Scientist: The surface our nanobody covers combines a charged helix with neighbouring strands and loops. It belongs to a GerMN domain-containing protein from Planosporangium.

Target sequence: MPPDPSAREITPPAGPYQAVVSSAPTAAVPGAMSEKLYLVRGDKLVAVSRQMRVQPSVNDLVRELLAGPTASERDAGLTSALAGANVISGVHLASGAALVEIGSGLQGAGRNDEVLAFAQVVCTLANRPDVNGVAFTRDGHRIGIPRADGSLTQGPLAVADYASLIEDP

Starting nanobody: QVQLVESGGGLVQAGGSLRLSCTASGRTSSIRSLAWFRQAPGKEREFLATVYISDGVTYYMDSVKGRFTISRDKGKNTVYLQMDSLKPEDTAVYYCTAVDYVRGGYMYWGQGTQVTVSS

A model of the two together, with the target as the first chain:
């Protein structure tokens, strides 16, 4: 029987999210940080760069990811499998694990879109040096997450679990 | 809320076959997929195969692909694992799981059924 995890952070703080808005990935502005997000094109993950605060939190990255592609990214064919802001209701970092609470948003998604949605989150968060793994919960319980190979896990996920979906960096 | 009962385990010689079944009962209308896992002594529980309720699509671990077949009875909440060409390394406790849409992928687990493959 898998253990039932009991600890979680329910609501992230209201983000001090102050992105320097750019309609496309650009060369880094002097004194600003660029962070990778993973979006979708042709059933693959594609990294894009966004200008963000120096050292954005896991909450900042999730908010940016849920905002979806910019107009120019959409013109380049990029989409997101994450539907609306209610897909993720909270996230916090504890001892190198990003604990992501799922809201109501993935119900009814096609199987491929579900894999891509989790892959976007895992690859975006686990690309951070301070994140050793990403785990998902619903109402405080670990949930069954599909990997790229179709296997299911309740354990922490890493970029390696979705590497076959990543377009050649 | 969802109860899972496995059956069909037992002792079989290498090269033989077994068919496991698992029946889900209770509040089953929100089940997204049914799956089989196994756990050999001293090892972590490992995923074997899954079937999605909505479209019947299946996935298998490479180590069992071609030997194991997951299927379901469309008229019942019963899932099967046909295991052919069994090897001693297939010896394990086999668990049925059900993954719930309403609870964001929450997994219900059965109690397990023992499969022992003698050489």
């Amino acid at each position: 029987m898998p253990p039932d995890p009991s600890a979680r952070e329910i609501t992230p703080p209201a983000g001090p999210y102050q992105a320097v808005v750019s309609s496309a990935p650009t060369a880094a502005v002097p004194g600003a940080m660029s962070e990778k997000l993973y979006l979708v094109r042709g059933d693959k993950l594609v990294a894009v760069s966004r200008q963000m605060r120096v050292q954005p939190s896991v909450n900042d990255l999730v908010r940016e990811l849920l905002a979806g592609p910019t107009a120019s990214e959409r013109d380049a064919g990029l989409t997101s499998a994450l539907a609306g802001a209610n897909v993720i209701s909270g996230v916090h970092l504890a001892s190198g694990a990003a604990l992501v609470e799922i809201g109501s948003g993935l119900q009814g998604a096609g199987r491929n879109d579900e894999v891509l949605a989790f892959a976007q989150v895992v690859c975006t968060l686990a690309n951070r040096p301070d994140v050793n793994g990403v785990a998902f919960t619903r109402d405080g319980h670990r949930i069954g997450i599909p990997r790229a190979d179709g296997s299911l896990t309740q354990g922490p996920l890493a970029v390696a679990d979705y590497a076959s979906l990543i377009e050649d960096p | 809320q969802v109860q899972l009962v496995e059956s069909g385990g037992g002792l079989v010689q290498a090269g033989g076959s077994l068919r496991l079944s698992c029946t889900a009962s209770g509040r089953t209308s929100s089940i997204r997929s049914l799956a089989w896992f196994r756990q050999a002594p001293g090892k972590e529980r490992e995923f074997l195969a899954t079937v999605y309720i909505s479209d019947g699509v299946t996935y298998y671990m490479d180590s069992v692909k071609g030997r194991f077949t997951i299927s379901r009875d469309k008229g019942k909440n019963t899932v099967y694992l046909q295991m052919d060409s069994l090897k001693p390394e297939d010896t394990a406790v086999y668990y049925c799981t059900a993954v719930d849409y309403v609870r964001g992928g929450y997994m219900y687990w059965g109690q397990g059924t023992q499969v022992t493959v003698s050489s």

Colleague: All structures and binding effects here come from computation rather than measurement. Mutations are always in the binder, and numbering runs sequentially along each chain, without an antibody scheme.

Scientist: The first round is Y101H, in CDR3. How does it fare?

Colleague: It ranks lower than the start. Y101 only grazes target Q107, and the histidine variant has no reliable pose, so the contacts don't explain why.

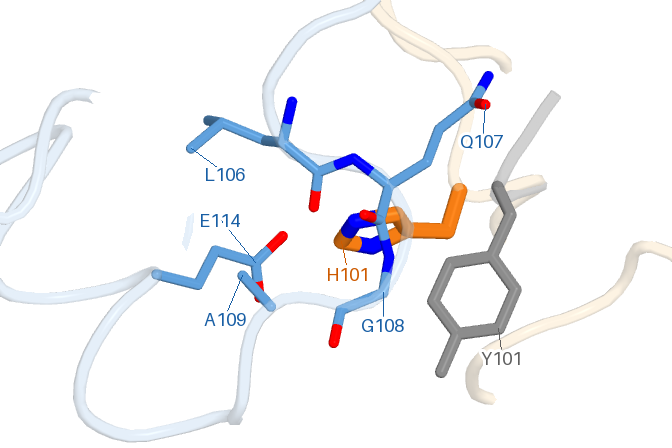
Y101H near target Q107 and E114, with the old side chain gray, the new one orange and target residues blue. Only one of the repeated predictions is pictured each time, with dashes for its possible hydrogen bonds; the description keeps to bonds found in a majority of the models.

Scientist: What about Y52N+G104S+Y106E?

Colleague: A predicted loss. Y52 in CDR2 rests against target R111, while in CDR3, Y106 meets target H141 and G104 skims target R138 and I143. Losing two aromatic contacts may matter, but the variant's placement is uncertain and no mutation is isolated.

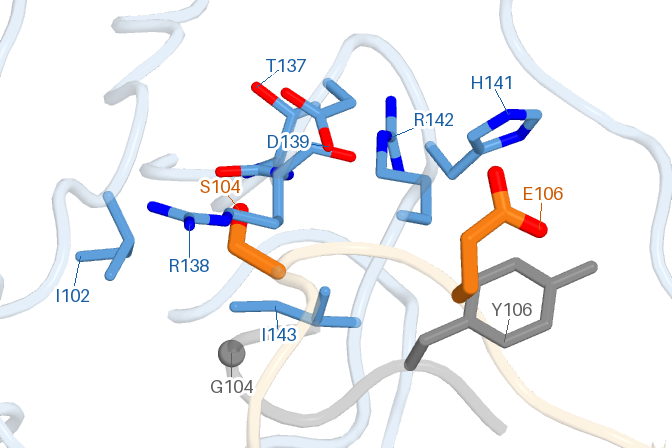
G104S and Y106E near target R138, H141 and I143.

Scientist: And V57D, in CDR2?

Colleague: It is expected to hurt. V57 lies against target R111. Aspartate might seem a natural partner for arginine, but no dependable pose emerges. Perhaps this position needs to cover the arginine with nonpolar surface.

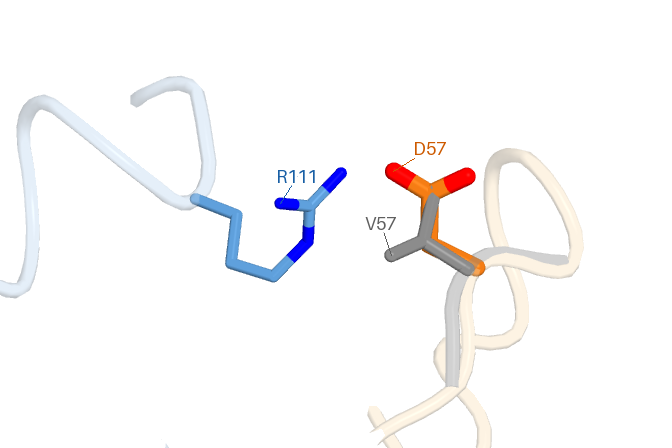
V57D beside target R111.

Scientist: What does R32L+G105S do?

Colleague: It is predicted to impair binding. R32 in CDR1 forms a salt bridge with target E114, and both R32 and binder G105 hydrogen-bond to the backbone of target G144. The new contacts are unclear, though leucine's side chain can supply neither charge nor hydrogen bonds.

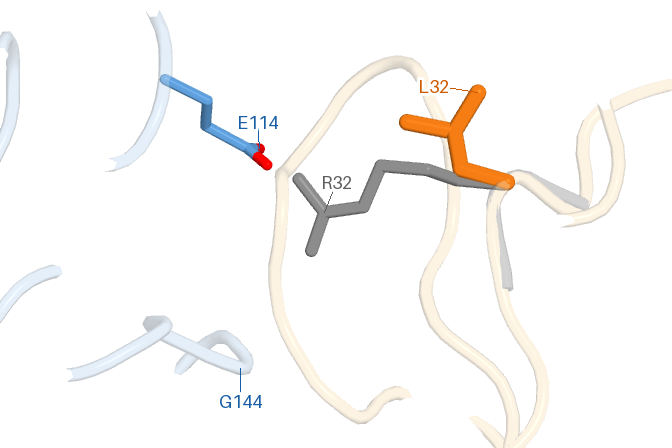
R32L near target E114 and G144.

Scientist: How about D55S, in CDR2?

Colleague: That ranks lower. D55 pairs with the positive charge of target R111. The variant cannot be placed reliably, plausibly because neutral serine gives up that salt bridge.

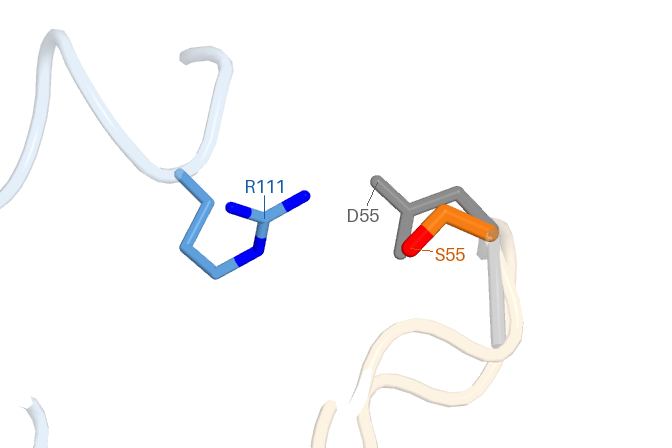
D55S beside target R111.

Scientist: And R32H alone?

Colleague: A predicted loss, with no trustworthy pose. Histidine is shorter than arginine and mostly uncharged, so it probably cannot replace the links to target E114 and G144.

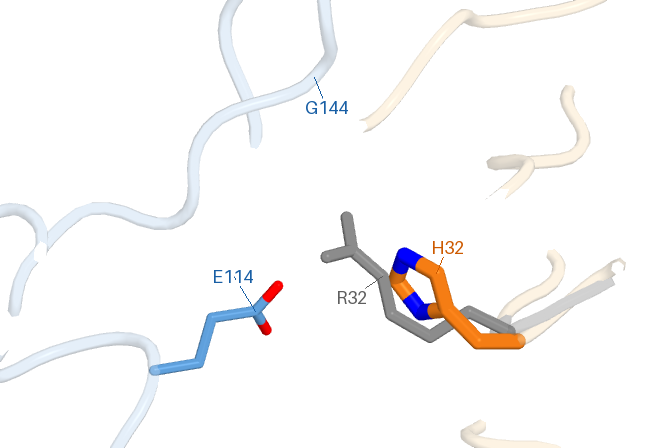
R32H near target E114 and G144.

Scientist: What happens with G104F?

Colleague: It is predicted to improve binding and becomes the current lead. Where glycine hardly reached the target, phenylalanine nestles against target I102, L106, E114, F118 and I143. Burying a ring in this largely hydrophobic patch seems to outweigh R32 losing its packing against target E114 and its bond to target G144.

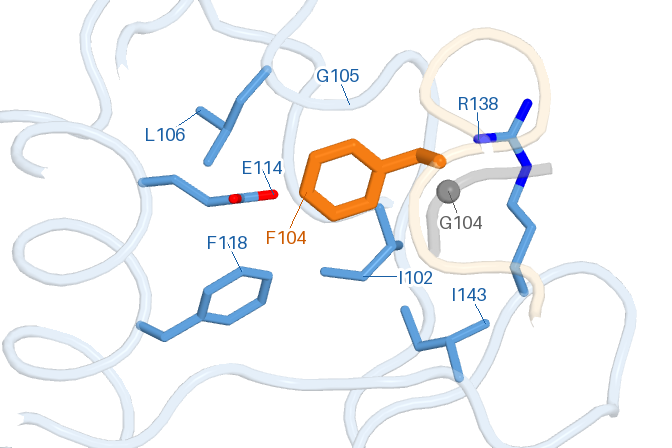
G104F among target I102, L106, E114, F118 and I143.

Scientist: On that lead, what does D55E+G105I give?

Colleague: A large predicted loss, without a credible pose. Glutamate keeps the charge facing target R111 but lengthens the reach. Isoleucine may crowd the backbone hydrogen bond between binder G105 and target G144. Either could be responsible.

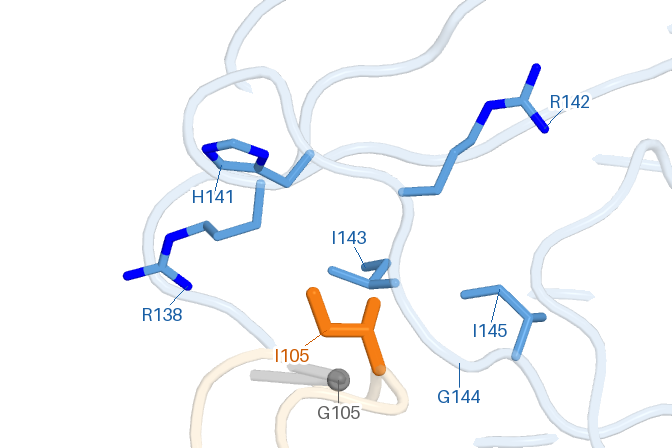
G105I near target I143, G144 and I145.

Scientist: And A35V+F104A+M107Y?

Colleague: It ranks far lower. Alanine removes the ring from the hydrophobic patch, a likely cost. However, A35 in CDR1 brushes target L152, and M107 in CDR3 sits against target G144 and Q154, so extra bulk could matter too. The new arrangement is unresolved.

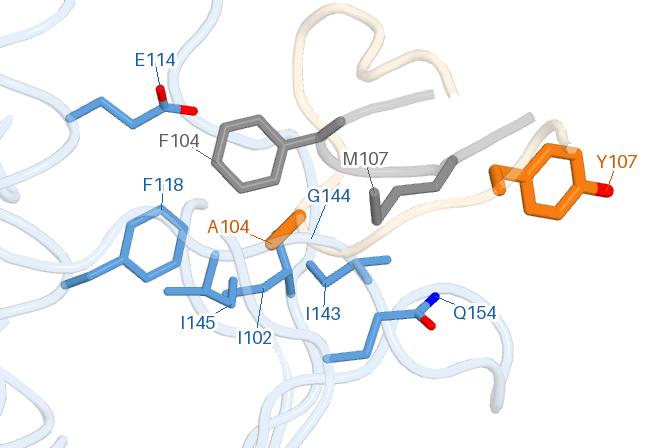
F104A and M107Y near target F118, I143, G144 and Q154.

Scientist: How does Y59Q+G105Q compare?

Colleague: It is expected to hurt badly. Y59 in CDR2 hydrogen-bonds to target R111 and covers target D149 and G150, while binder G105 bonds to target G144. The glutamines sacrifice a ring and glycine's flexibility together, and no firm pose shows what replaces those contacts.

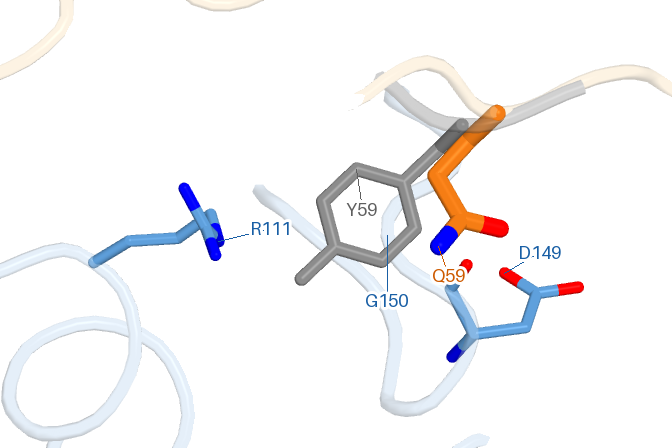
Y59Q near target R111, D149 and G150.

Scientist: What about V102S, in CDR3?

Colleague: It ranks far below the current lead. Valine makes only glancing contact with target Q107, and the serine variant's position is uncertain, leaving so large a drop unexplained.

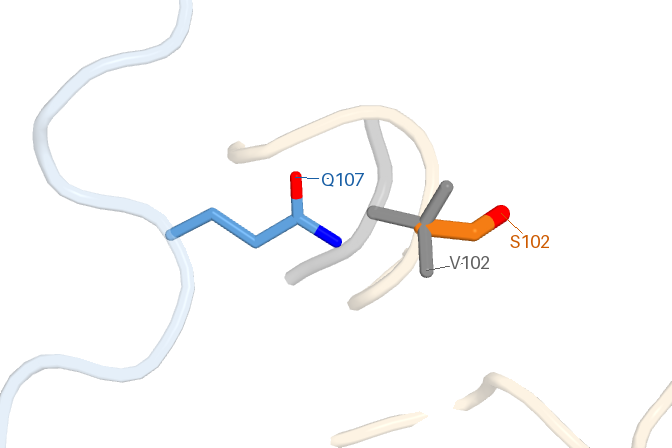
V102S beside target Q107.

Scientist: And R32G+T50S+V102T?

Colleague: Another large predicted loss, again without a reliable pose. T50 in CDR2 lightly touches target G150 and L152, as V102 does target Q107. Removing R32's salt bridge to target E114 is one suspect, but the previous round shows that position 102 is sensitive too.

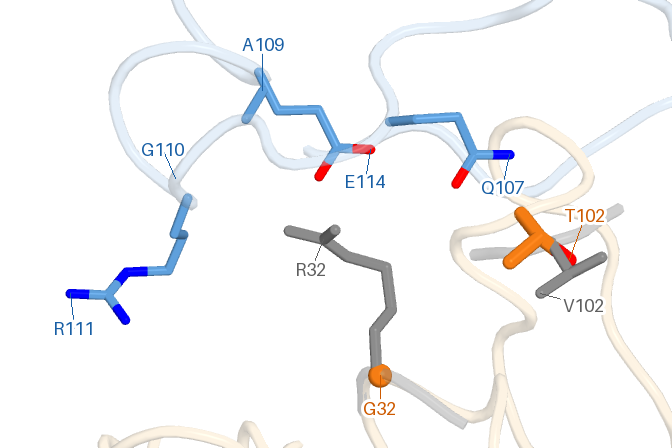
V102T and R32G near target Q107 and E114.

Scientist: What comes of S33Y+V57Y?

Colleague: A large predicted gain, and both join G104F in the current lead. S33 in CDR1 had no steady contact, whereas Y33 lies against target P146 and L152. Y57 keeps valine's contact with target R111 and adds a hydrogen bond to the backbone of target D149. Tyrosine's broad ring and polar tip plausibly suit these sites, though neither mutation earns the credit alone.

The pose also shifts. Binder Y52 gains hydrogen bonds to target R111 and E114, while Y59 loses its bond to that arginine, F37 leaves target L152 and F104 leaves target I102.

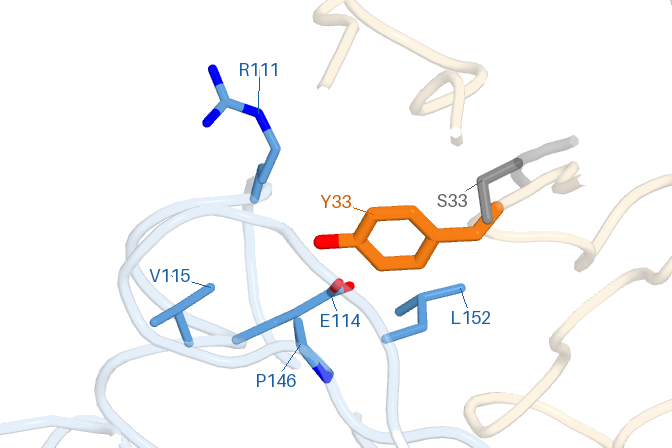
S33Y near target E114, P146 and L152.

Scientist: What does V102S do in this background?

Colleague: Now it ranks higher, and it is kept. Valine was just brushing target S104 and L106; serine sits against target Q107 and bonds through its backbone to target R138. Binder Y33 gains a hydrogen bond to target E114 and V99 meets target I143, while Y52 loses its new bonds. The shifted pose may explain why the same mutation has the opposite effect.

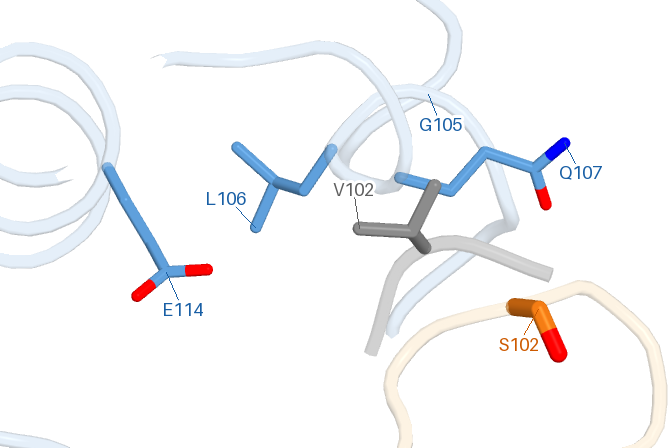
V102S near target L106, Q107 and E114.

Scientist: How about Y52N+Y59S+Y106S?

Colleague: The combination is expected to help, so all three enter the current lead. N52 still contacts target R111. S59 hydrogen-bonds to the backbone of target D149 and S151, where tyrosine only packed, perhaps because a short side chain fits closer. S106 gives up tyrosine's packing against target R138 and D139 and its bond to the latter. Elsewhere, R32 gains a bond to target G110's backbone and Y101 reaches target I145. Individual contributions can't be separated.

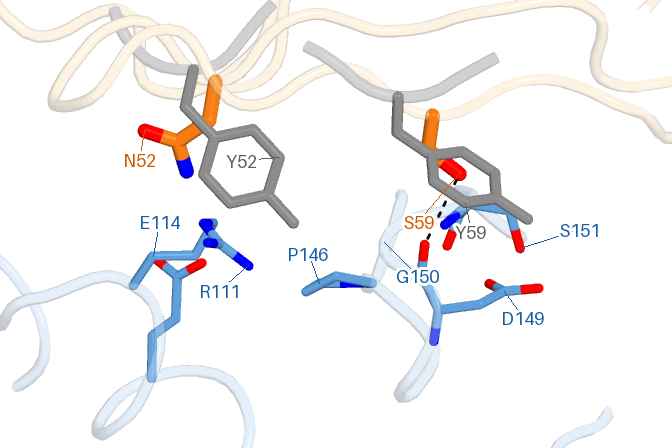
Y59S and Y52N near target R111, D149 and S151.

Scientist: And G105N?

Colleague: It ranks lower. Binder G105 now bonds through its backbone to target R138. Asparagine instead bonds to target E114 and G144, but the pose moves, separating V99 from target I143 and Y101 from target I102, and breaking R32's bond to target G110. The added contacts apparently don't repay that disruption.

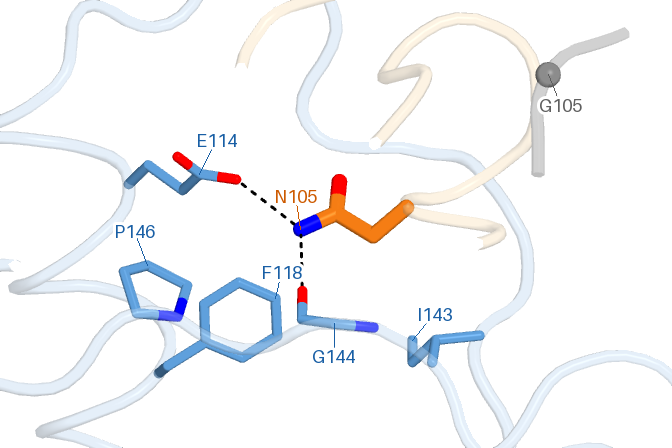
G105N near target E114, I143 and G144.

Scientist: What about R32Y+S59E+Y101I?

Colleague: It is predicted to impair binding severely. By now Y101 lies against target I102, E114, F118, I143 and I145 and hydrogen-bonds to target G144's backbone. Isoleucine lacks its ring and hydroxyl, Y32 cannot form the salt bridge, and E59 puts a negative charge near target D149. Any of these could contribute, and no convincing pose emerges.

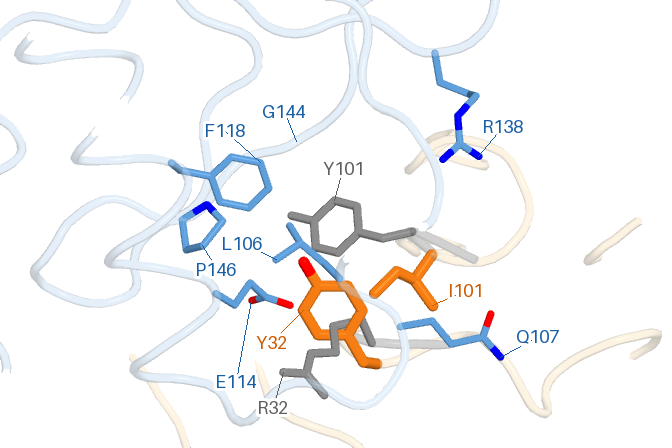
Y101I and R32Y near target E114, F118 and G144.

Scientist: And D55W?

Colleague: A large predicted loss. Tryptophan leans on target G110 and R111 but forfeits the salt bridge, and binder R32 and N52 lose contacts too. Together with D55S, this suggests that charge matters more here than added surface.

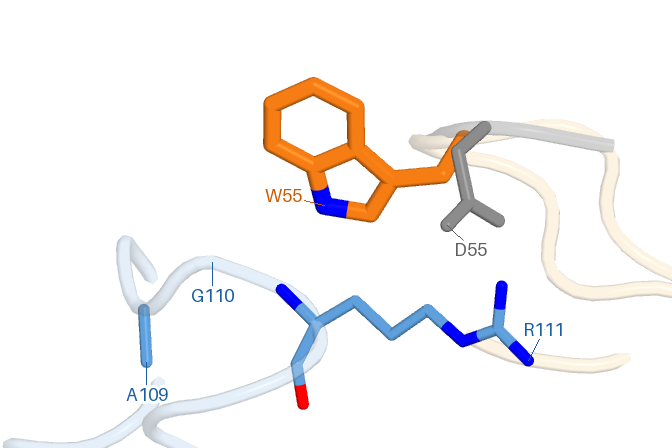
D55W near target A109, G110 and R111.

Scientist: Which design ranks highest overall?

Colleague: The one carrying S33Y+Y52N+V57Y+Y59S+V102S+G104F+Y106S. It ranks far above the start, with a confidently predicted interface.

Its sequence: QVQLVESGGGLVQAGGSLRLSCTASGRTSSIRYLAWFRQAPGKEREFLATVNISDGYTSYMDSVKGRFTISRDKGKNTVYLQMDSLKPEDTAVYYCTAVDYSRFGSMYWGQGTQVTVSS

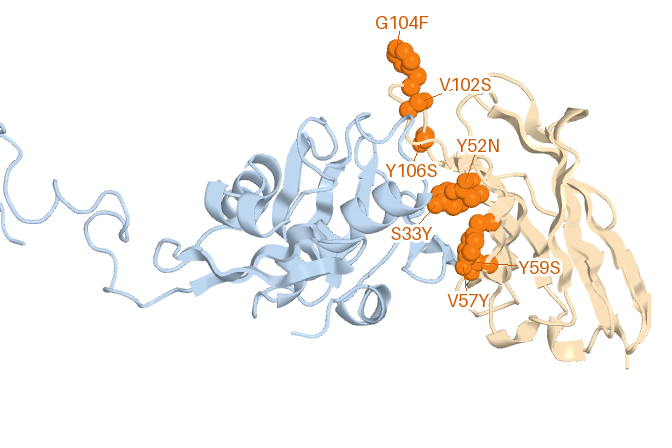
The whole final complex, target pale blue and binder pale orange, with side chains that differ from the start as orange spheres.

Scientist: So what does this target want from a binder?

Colleague: The predictions favor complementary charges at its helix: binder R32 for target E114, and binder D55 for target R111, with N52 and Y57 packed around that arginine. They favor aromatic rings on the hydrophobic surfaces, with binder Y33 on target P146 and L152, framework F47 also on that leucine, and Y101 on target I102, F118 and I143. F104 brings a predicted gain when it first covers that patch, but is not among the final design's main contacts.

Small residues appear to suit the polar edges, with binder S59 bonding to target backbone, and the backbones of binder S102 and G105 bonding to target R138. Nonpolar V99 and M107 add cover over target I143.

The predictions argue against removing either salt bridge, putting aspartate at binder position 57, or replacing binder Y101 or G105. They also warn against judging a mutation apart from its background, since V102S ranks far lower in one design and higher in another.